# Changing a minibinder against a decapping nuclease from Orbiculariae

Target, the decapping nuclease: MTTIYFSRLDSEEIDPLESPFDPNLSVETPLFGKPKEIGHFSIDSERRIHFNRSQMKYLIFPLKMKNVYLDLKVNFVDDIFHEYVTLSKMYQTLQWLQYHQQLLKTEFSKASTKTSNVDFVTVRGSLVLIMCTPYLNRNLRNQWEICATKYNGIIYFSAIDTDKDVAENKNATYMQRCYQSWGYKFEQYVTTDHIDGLPDMSSKTHQLEEFCVILKNVLNDHKLLYKAEIDAVIPHRQPTPGYGETSCYTELKTSKNCITEDEKYCFNRYKSITWWAQSCLAGISEIICGKRSNDGIVRSIDVFRVNNLPQEAKDFWSADVCLNFCDKFLNFLKRVVIEDDYKIVYKFSYRSGNMIYCSKLINPELRYTIIPEWYTESLDE

Starting binder: MDDDFDLELDDDEEDTLVILVNLIFLLQQLAAAGDPDAKEVLQILARMYRAKYRRVIERNKRR

The predicted pose of the binder on its target:
Amino acid sequence: MTTIYFSRLDSEEIDPLESPFDPNLSVETPLFGKPKEIGHFSIDSERRIHFNRSQMKYLIFPLKMKNVYLDLKVNFVDDIFHEYVTLSKMYQTLQWLQYHQQLLKTEFSKASTKTSNVDFVTVRGSLVLIMCTPYLNRNLRNQWEICATKYNGIIYFSAIDTDKDVAENKNATYMQRCYQSWGYKFEQYVTTDHIDGLPDMSSKTHQLEEFCVILKNVLNDHKLLYKAEIDAVIPHRQPTPGYGETSCYTELKTSKNCITEDEKYCFNRYKSITWWAQSCLAGISEIICGKRSNDGIVRSIDVFRVNNLPQEAKDFWSADVCLNFCDKFLNFLKRVVIEDDYKIVYKFSYRSGNMIYCSKLINPELRYTIIPEWYTESLDE
Amino acid sequence: MDDDFDLELDDDEEDTLVILVNLIFLLQQLAAAGDPDAKEVLQILARMYRAKYRRVIERNKRR
Repeated sequence: MTTIYFSRLDSEEIDPLESPFDPNLSVETPLFGKPKEIGHFSIDSERRIHFNRSQMKYLIFPLKMKNVYLDLKVNFVDDIFHEYVTLSKMYQTLQWLQYHQQLLKTEFSKASTKTSNVDFVTVRGSLVLIMCTPYLNRNLRNQWEICATKYNGIIYFSAIDTDKDVAENKNATYMQRCYQSWGYKFEQYVTTDHIDGLPDMSSKTHQLEEFCVILKNVLNDHKLLYKAEIDAVIPHRQPTPGYGETSCYTELKTSKNCITEDEKYCFNRYKSITWWAQSCLAGISEIICGKRSNDGIVRSIDVFRVNNLPQEAKDFWSADVCLNFCDKFLNFLKRVVIEDDYKIVYKFSYRSGNMIYCSKLINPELRYTIIPEWYTESLDE
Repeated sequence: MDDDFDLELDDDEEDTLVILVNLIFLLQQLAAAGDPDAKEVLQILARMYRAKYRRVIERNKRR
């Protein structure tokens, strides 16, 4: 783990006004809030947005099980979707925000200023990527790009697909395609579409359908609003209507069995950090994991307690380091992303190394655009 | 005591739920293969499971 440096805008040089991040320094535990649900939406199989819970799935078996036989190869489809690659990851979030504009003003407004108290609008996946950055240097292909735009006092940002990301998806191996399909099949085994519904595995995979929540949270003094895709709700934990609690949600995973010490080592060293980051940002307490063989058979269902993941992996990664780097990067965004103009995009790049580069783009091509023109227009036009 | 999902189960309750869930998993696979009787039996077993699950939830709420 190495010190991370920050460049001057439009430069290859270290910014002398920007303190580096040293992951080995003693750090205090940052103030990290409890995520609160302030909205939700569903995406149907044709990728149309609905401001409802129609795609929310219900976990029907909240049980740890040691002796099951779930064949994940049932109705296997060897196919990869590449649709909507041209759309920003922010697109549906911006649709929700445009429709619900008053929530930004009321949820975070202070009476004395009458202004929004939201500092950042993003997506959970971008925050996960930022949080994991101190630990990405173990891999020649660990790199990312994040684009940010300031609009009406709020910094909108999201990760974008690099040319490497696109190539890796296009060139996915047969086994990588199997792992994707098997993840969706496991979800079909353990969820229903309705609280009293029947399990149904004869339908197509759910690769295009999503249920998403809009969350508000804080990290130190940073006020965050972000979208997160949710795999399932635990029915007996659903709060009375009107509550913003997210502990009713859970994540569904499939993973190779972790029986040997080498397998446990690989999980704690390479996988658990992402599972932890994704879940804690959504306020999720449990991850349900179908433990599978290489040939796609789940023989046990394990439950991971999210709060235990950092302790179990303490020799490999630290939650405090992840959160402190995220805080540092958000401060860096506030200092760099100054000009309030939807046509200006600041691009931040991390390559297999120890520096974050930043550049300013004016009227960039669509793949870098965070705020599209339609978002700046009134709904009643 | 392991209170996964905030559910306390005695050994008999857990054994019953595990049996029902395994039967449901097997019938899901038969129904996916096109067996119409499996789909019908699956409906019955799912109702049985949900009834027992609801009793466990109600018991835990009285605490």

All structures, and every gain or loss in binding, were computed rather than measured.

## 1. Q29N, A46T, R50N

Against the target, Q29N, A46T and R50N made for a worse predicted binder than the starting design, which remained the template (the best design so far). In helix 1, the shorter N29 hydrogen-bonded to target Y189 instead of the Y69 backbone. In helix 2, T46 packed against target L198 and P199, and N50 traded a backbone hydrogen bond with G197 for one with D196. Binder I24 and F25 both lost target F61, which may have outweighed new contacts there from L17 and V18.

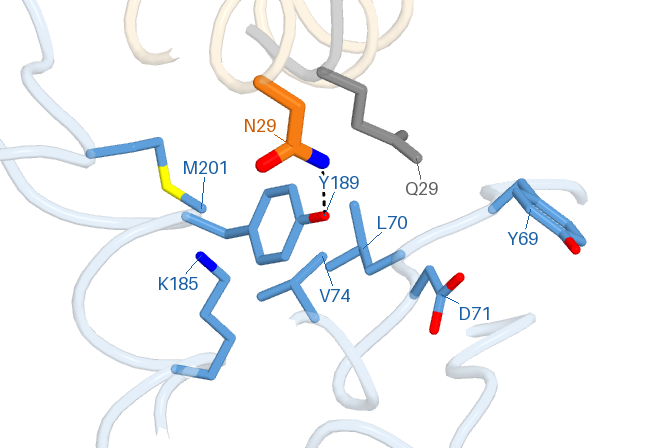
Q29N near target Y69 and Y189, with the old side chain gray, the new one orange and target residues blue. Only one of the repeated predictions is pictured each time, with dashes for its possible hydrogen bonds; the text goes by what most predictions agree on, which may be fewer bonds.

## 2. F5L, N22L, A33R

Following F5L, N22L and A33R, the binder was predicted to bind much more weakly. In the N-terminal loop, L5 lost contacts with target L59, H236 and I288. L22 touched target V68, but its nonpolar side chain could not keep the hydrogen bond to the N67 backbone. R33 gained a salt bridge to target D71, apparently too little compensation, and binder I24 and F25 again lost F61.

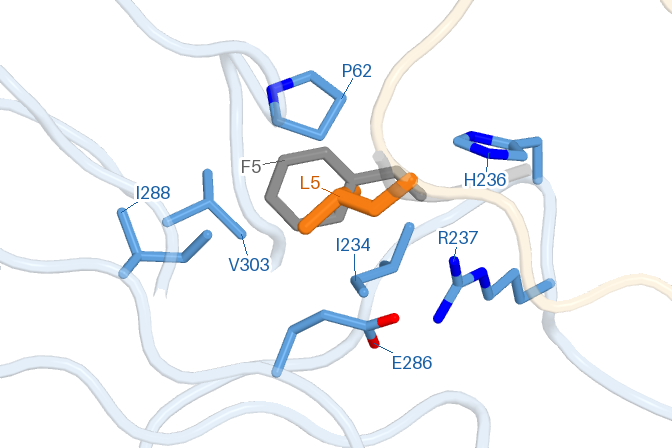
F5L among target P62, I234, E286 and V303.

## 3. L7Q, V18P, I24V

L7Q, V18P and I24V left the binder's predicted hold looser than the template's. Q7 added a hydrogen bond to the target L63 backbone, but the pose shifted and binder F5 left target P62, I234 and E286. The smaller V24 no longer reached F61. P18 touched target M65, K66 and N67, though proline may have strained helix 1.

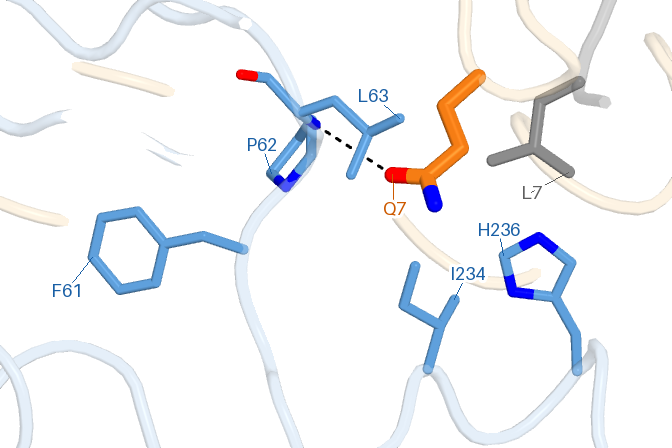
L7Q beside target P62, L63 and H236.

## 4. N22D, Y49W, I57M

N22D, Y49W and I57M made for a far worse predicted binder. The complex could not be modelled reliably, so only the old contacts offered clues. Aspartate lacks the donor with which N22 had bonded to the target N67 backbone. Tryptophan lacks the hydroxyl of Y49, which had bonded to the I60 backbone while packing against I60 and F61. I57 had rested on target H236.

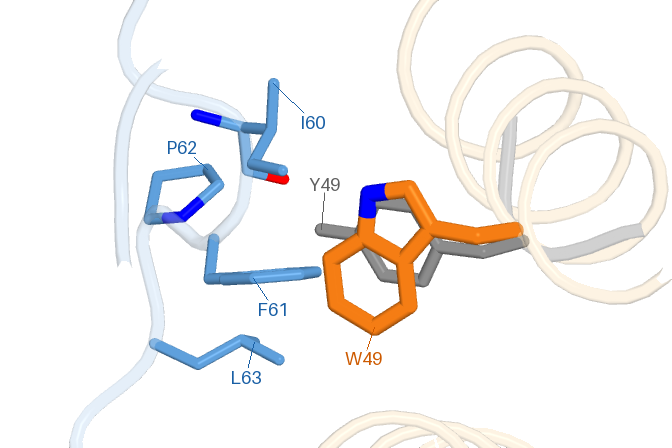
Y49W laid onto the template's pose, near target I60 and F61.

## 5. A32G, Q43A, A46T

Following A32G, Q43A and A46T, the binder was predicted to bind more strongly, and this variant became the template. G32 gave up packing on target M201 and formed a backbone hydrogen bond to N75, perhaps because glycine allowed a closer approach. A43 kept contact with target L198, and T46 now packed against it too. Compact side chains may suit that nonpolar spot, but A46T had also been in the weaker variant 1, and no single change could be credited.

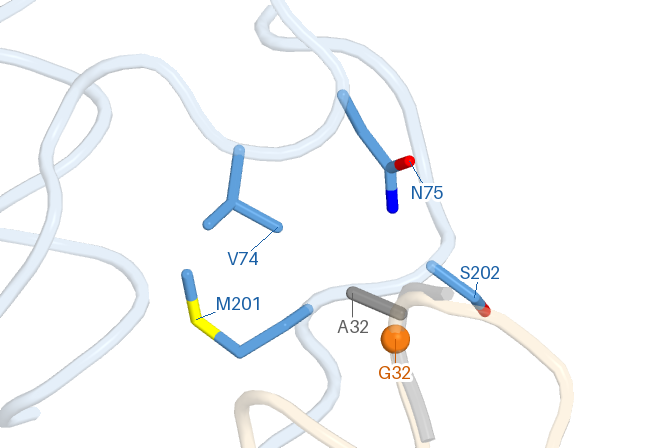
A32G near target N75 and M201.

## 6. D3S, F5L, F25Y

D3S, F5L and F25Y loosened the predicted hold relative to the new template. S3 lost its backbone hydrogen bond to target R305, and L5 lost those to H236 and E286. In helix 1, F25 had nestled among target F61, V68, L70, Y189, V190 and I301, whereas Y25 kept only L70 and Y189. A hydroxyl plausibly fitted poorly in such a hydrophobic pocket.

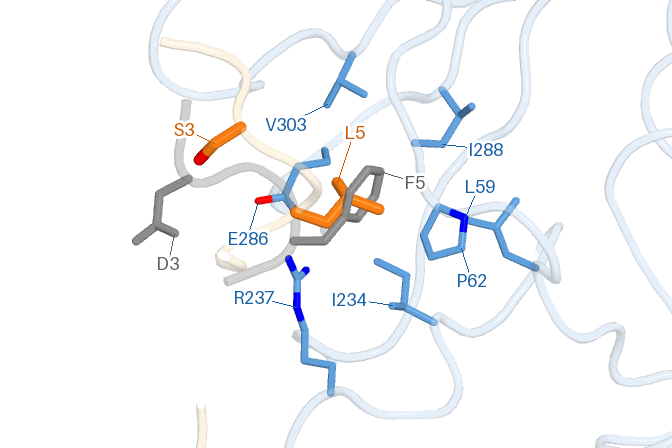
F5L and D3S, with target P62, I234, E286 and V303.

## 7. F5L, D6G, Q28M

Against the target, F5L, D6G and Q28M made for an essentially unchanged binder in the predictions, so the template stayed. L5 kept most of its packing and gained a backbone hydrogen bond to target R237, while G6 lost the salt bridge to that residue. M28 still packed against target Y189, P199 and M201 without glutamine's hydrogen bond. Both lost polar contacts seemed dispensable here, although binder N22's new contacts with target V68 and Y69 may have compensated.

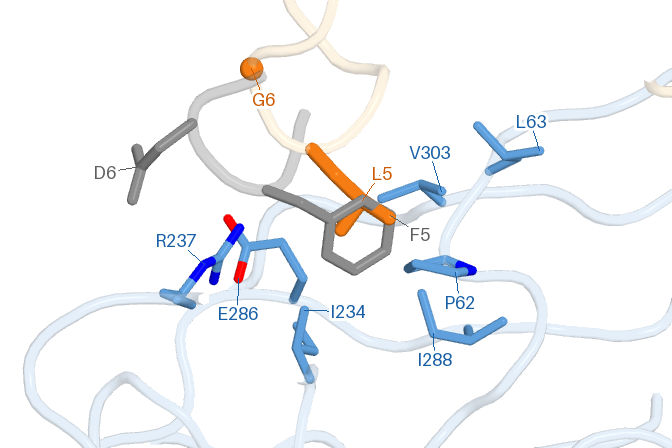
F5L and D6G near target P62, R237 and V303.

## 8. L9K, Q28E, Y49K

Following L9K, Q28E and Y49K, predicted binding was far weaker, and no dependable pose emerged. L9 had only grazed target L63, but the other two changes put charges at packed positions. Glutamate at 28 could not readily donate a hydrogen bond to the target Y189 backbone, and lysine at 49 removed the ring lying against I60 and F61. Either could have been costly.

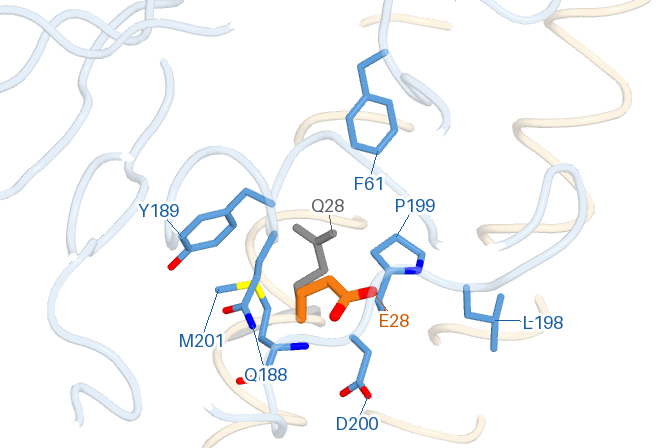
Q28E laid onto the template's pose, near target Y189, P199 and M201.

## 9. F5L, L7D, I57L

F5L, L7D and I57L left the predicted hold tighter, and all three were carried into the next template. The N-terminal loop settled differently: L5 now packed against target L63, K64 and V303, and D7 left H236 to hydrogen-bond to the L63 backbone. L57 kept the H236 contact in helix 2. Binder D6 gained a hydrogen bond to target H236, L9 reached P62, and E14 bonded to the K66 backbone, although G32 lost its bond to N75.

The rearranged loop probably helped. Still, F5L had also appeared in weaker and unchanged variants, and Q7 had reached the L63 backbone in variant 3, so neither feature guaranteed a gain.

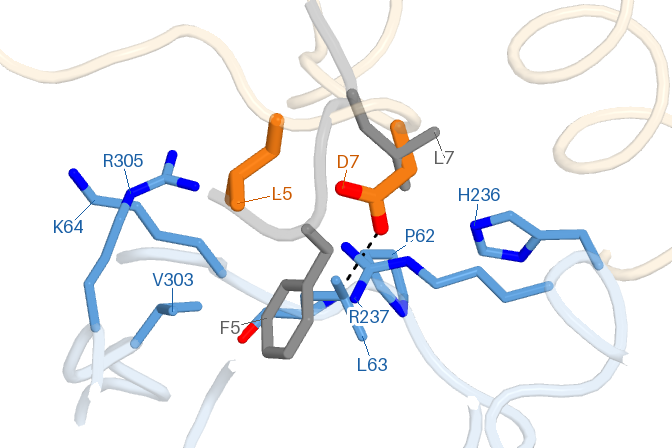
F5L and L7D near target L63, K64 and V303, with the old binder laid onto the new pose.

## 10. L9W, N22Y, Y49D

L9W, N22Y and Y49D made for a much poorer predicted binder, with no trustworthy placement on the target. In the template, L9 lay against target P62, N22 bonded to the N67 and Y69 backbones, and Y49 covered I60, F61 and P62. The large rings at 9 and 22 may have crowded these sites, while D49 brought a charge to a nonpolar surface.

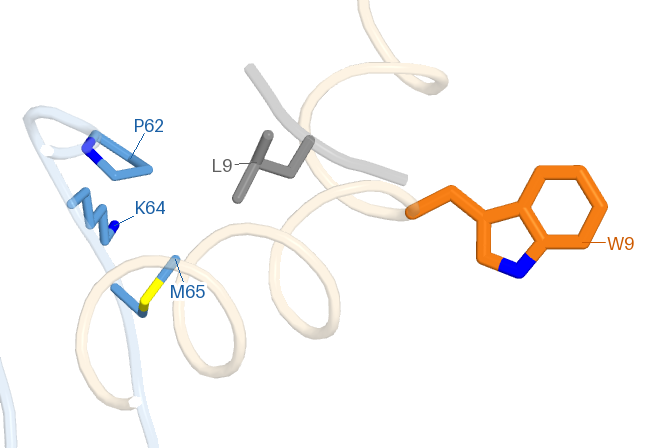
L9W laid onto the template's pose, near target P62, K64 and M65.

## 11. D3N, V21H, F25Y

Following D3N, V21H and F25Y, the binder was expected to bind far more weakly, and its pose was too uncertain to read. D3 had made a backbone hydrogen bond to target R305. V21 had packed against target F61 and M65, near F25's pocket, so two polar groups now faced one hydrophobic patch. That was a plausible cause, consistent with variant 6.

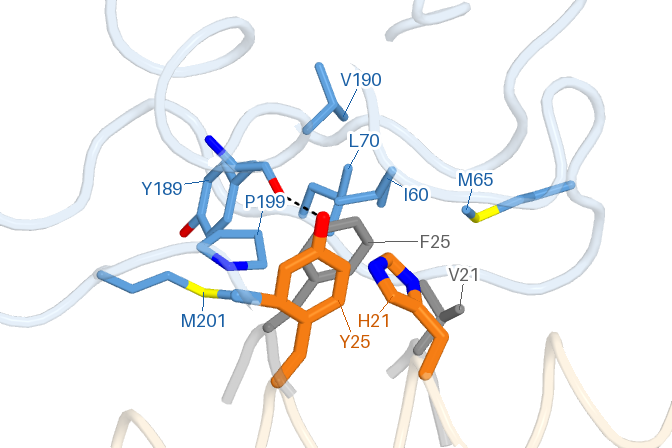
F25Y and V21H, with target M65, L70, Y189 and V190.

## 12. D3E, D6G, V18Q

D3E, D6G and V18Q left the predicted hold looser than the template's. Q18 gained hydrogen bonds to the target K66 and N67 backbones but lost V68. E3 and G6 made no lasting contact, removing links to target R305, H236 and R237, and binder L5 and D7 lost contacts too. D6G had been tolerated in variant 7, so the rearranged loop may have relied more on D6, or the other changes did the damage.

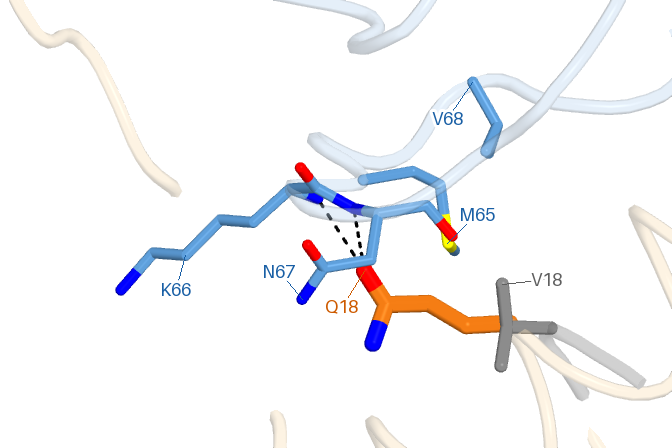
V18Q beside target M65, K66, N67 and V68.

## 13. D6E, D7W, L17V

Against the target, D6E, D7W and L17V made for a worse predicted binder. E6 preserved the bonds to target H236 and R237, and V17, like leucine, only brushed the target. W7 packed against target P62 but lost the L63 hydrogen bond, while binder L9 lost P62 and E14 lost K66. The bulky ring may have unsettled the loop.

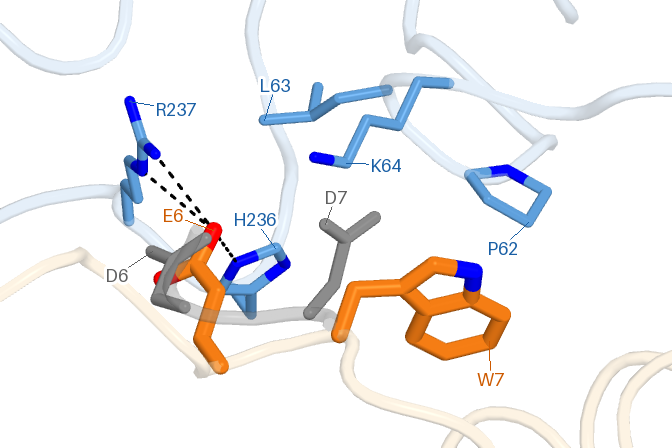
D6E and D7W near target P62, L63, H236 and R237.

## What the predictions favor

The best design was variant 9, which carried F5L, L7D, A32G, Q43A, A46T and I57L and was predicted to bind far better than the start: MDDDLDDELDDDEEDTLVILVNLIFLLQQLAGAGDPDAKEVLAILTRMYRAKYRRVLERNKRR

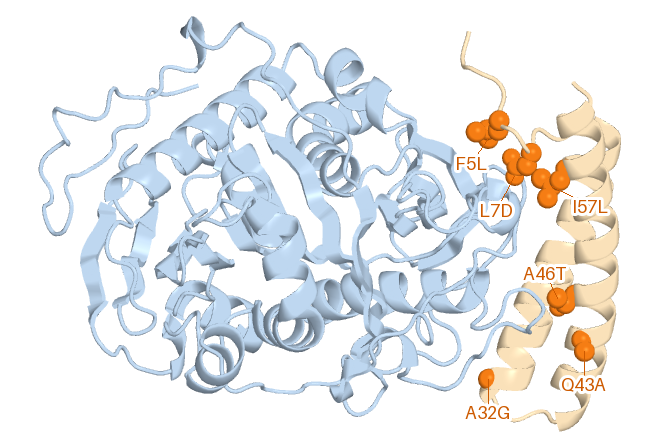
The final complex, with the target pale blue, the binder pale orange and changed side chains as orange spheres.

Every variant combined changes, so these preferences are inferences. The predictions favored a hydrophobic core, with binder V18, V21, I24 and F25 covering target F61, M65, V68 and L70, and Y49 lying against I60 through P62. Around it, they favored neutral hydrogen-bond donors at 22 and 28 facing the target backbone, though methionine was tolerated at 28. Binder R50 reached the backbone of target I195 through G197, and compact A43 and T46 met L198.

In the N-terminal loop, the favored combination was L5 on target V303, D7 at the L63 backbone, and D3 and D6 facing the basic R305 and R237. The predictions argued against polar groups at 21 and 25, proline at 18, bulky rings at 7 and 9, and replacing N22 or Y49, since every variant that altered either of those two fared far worse.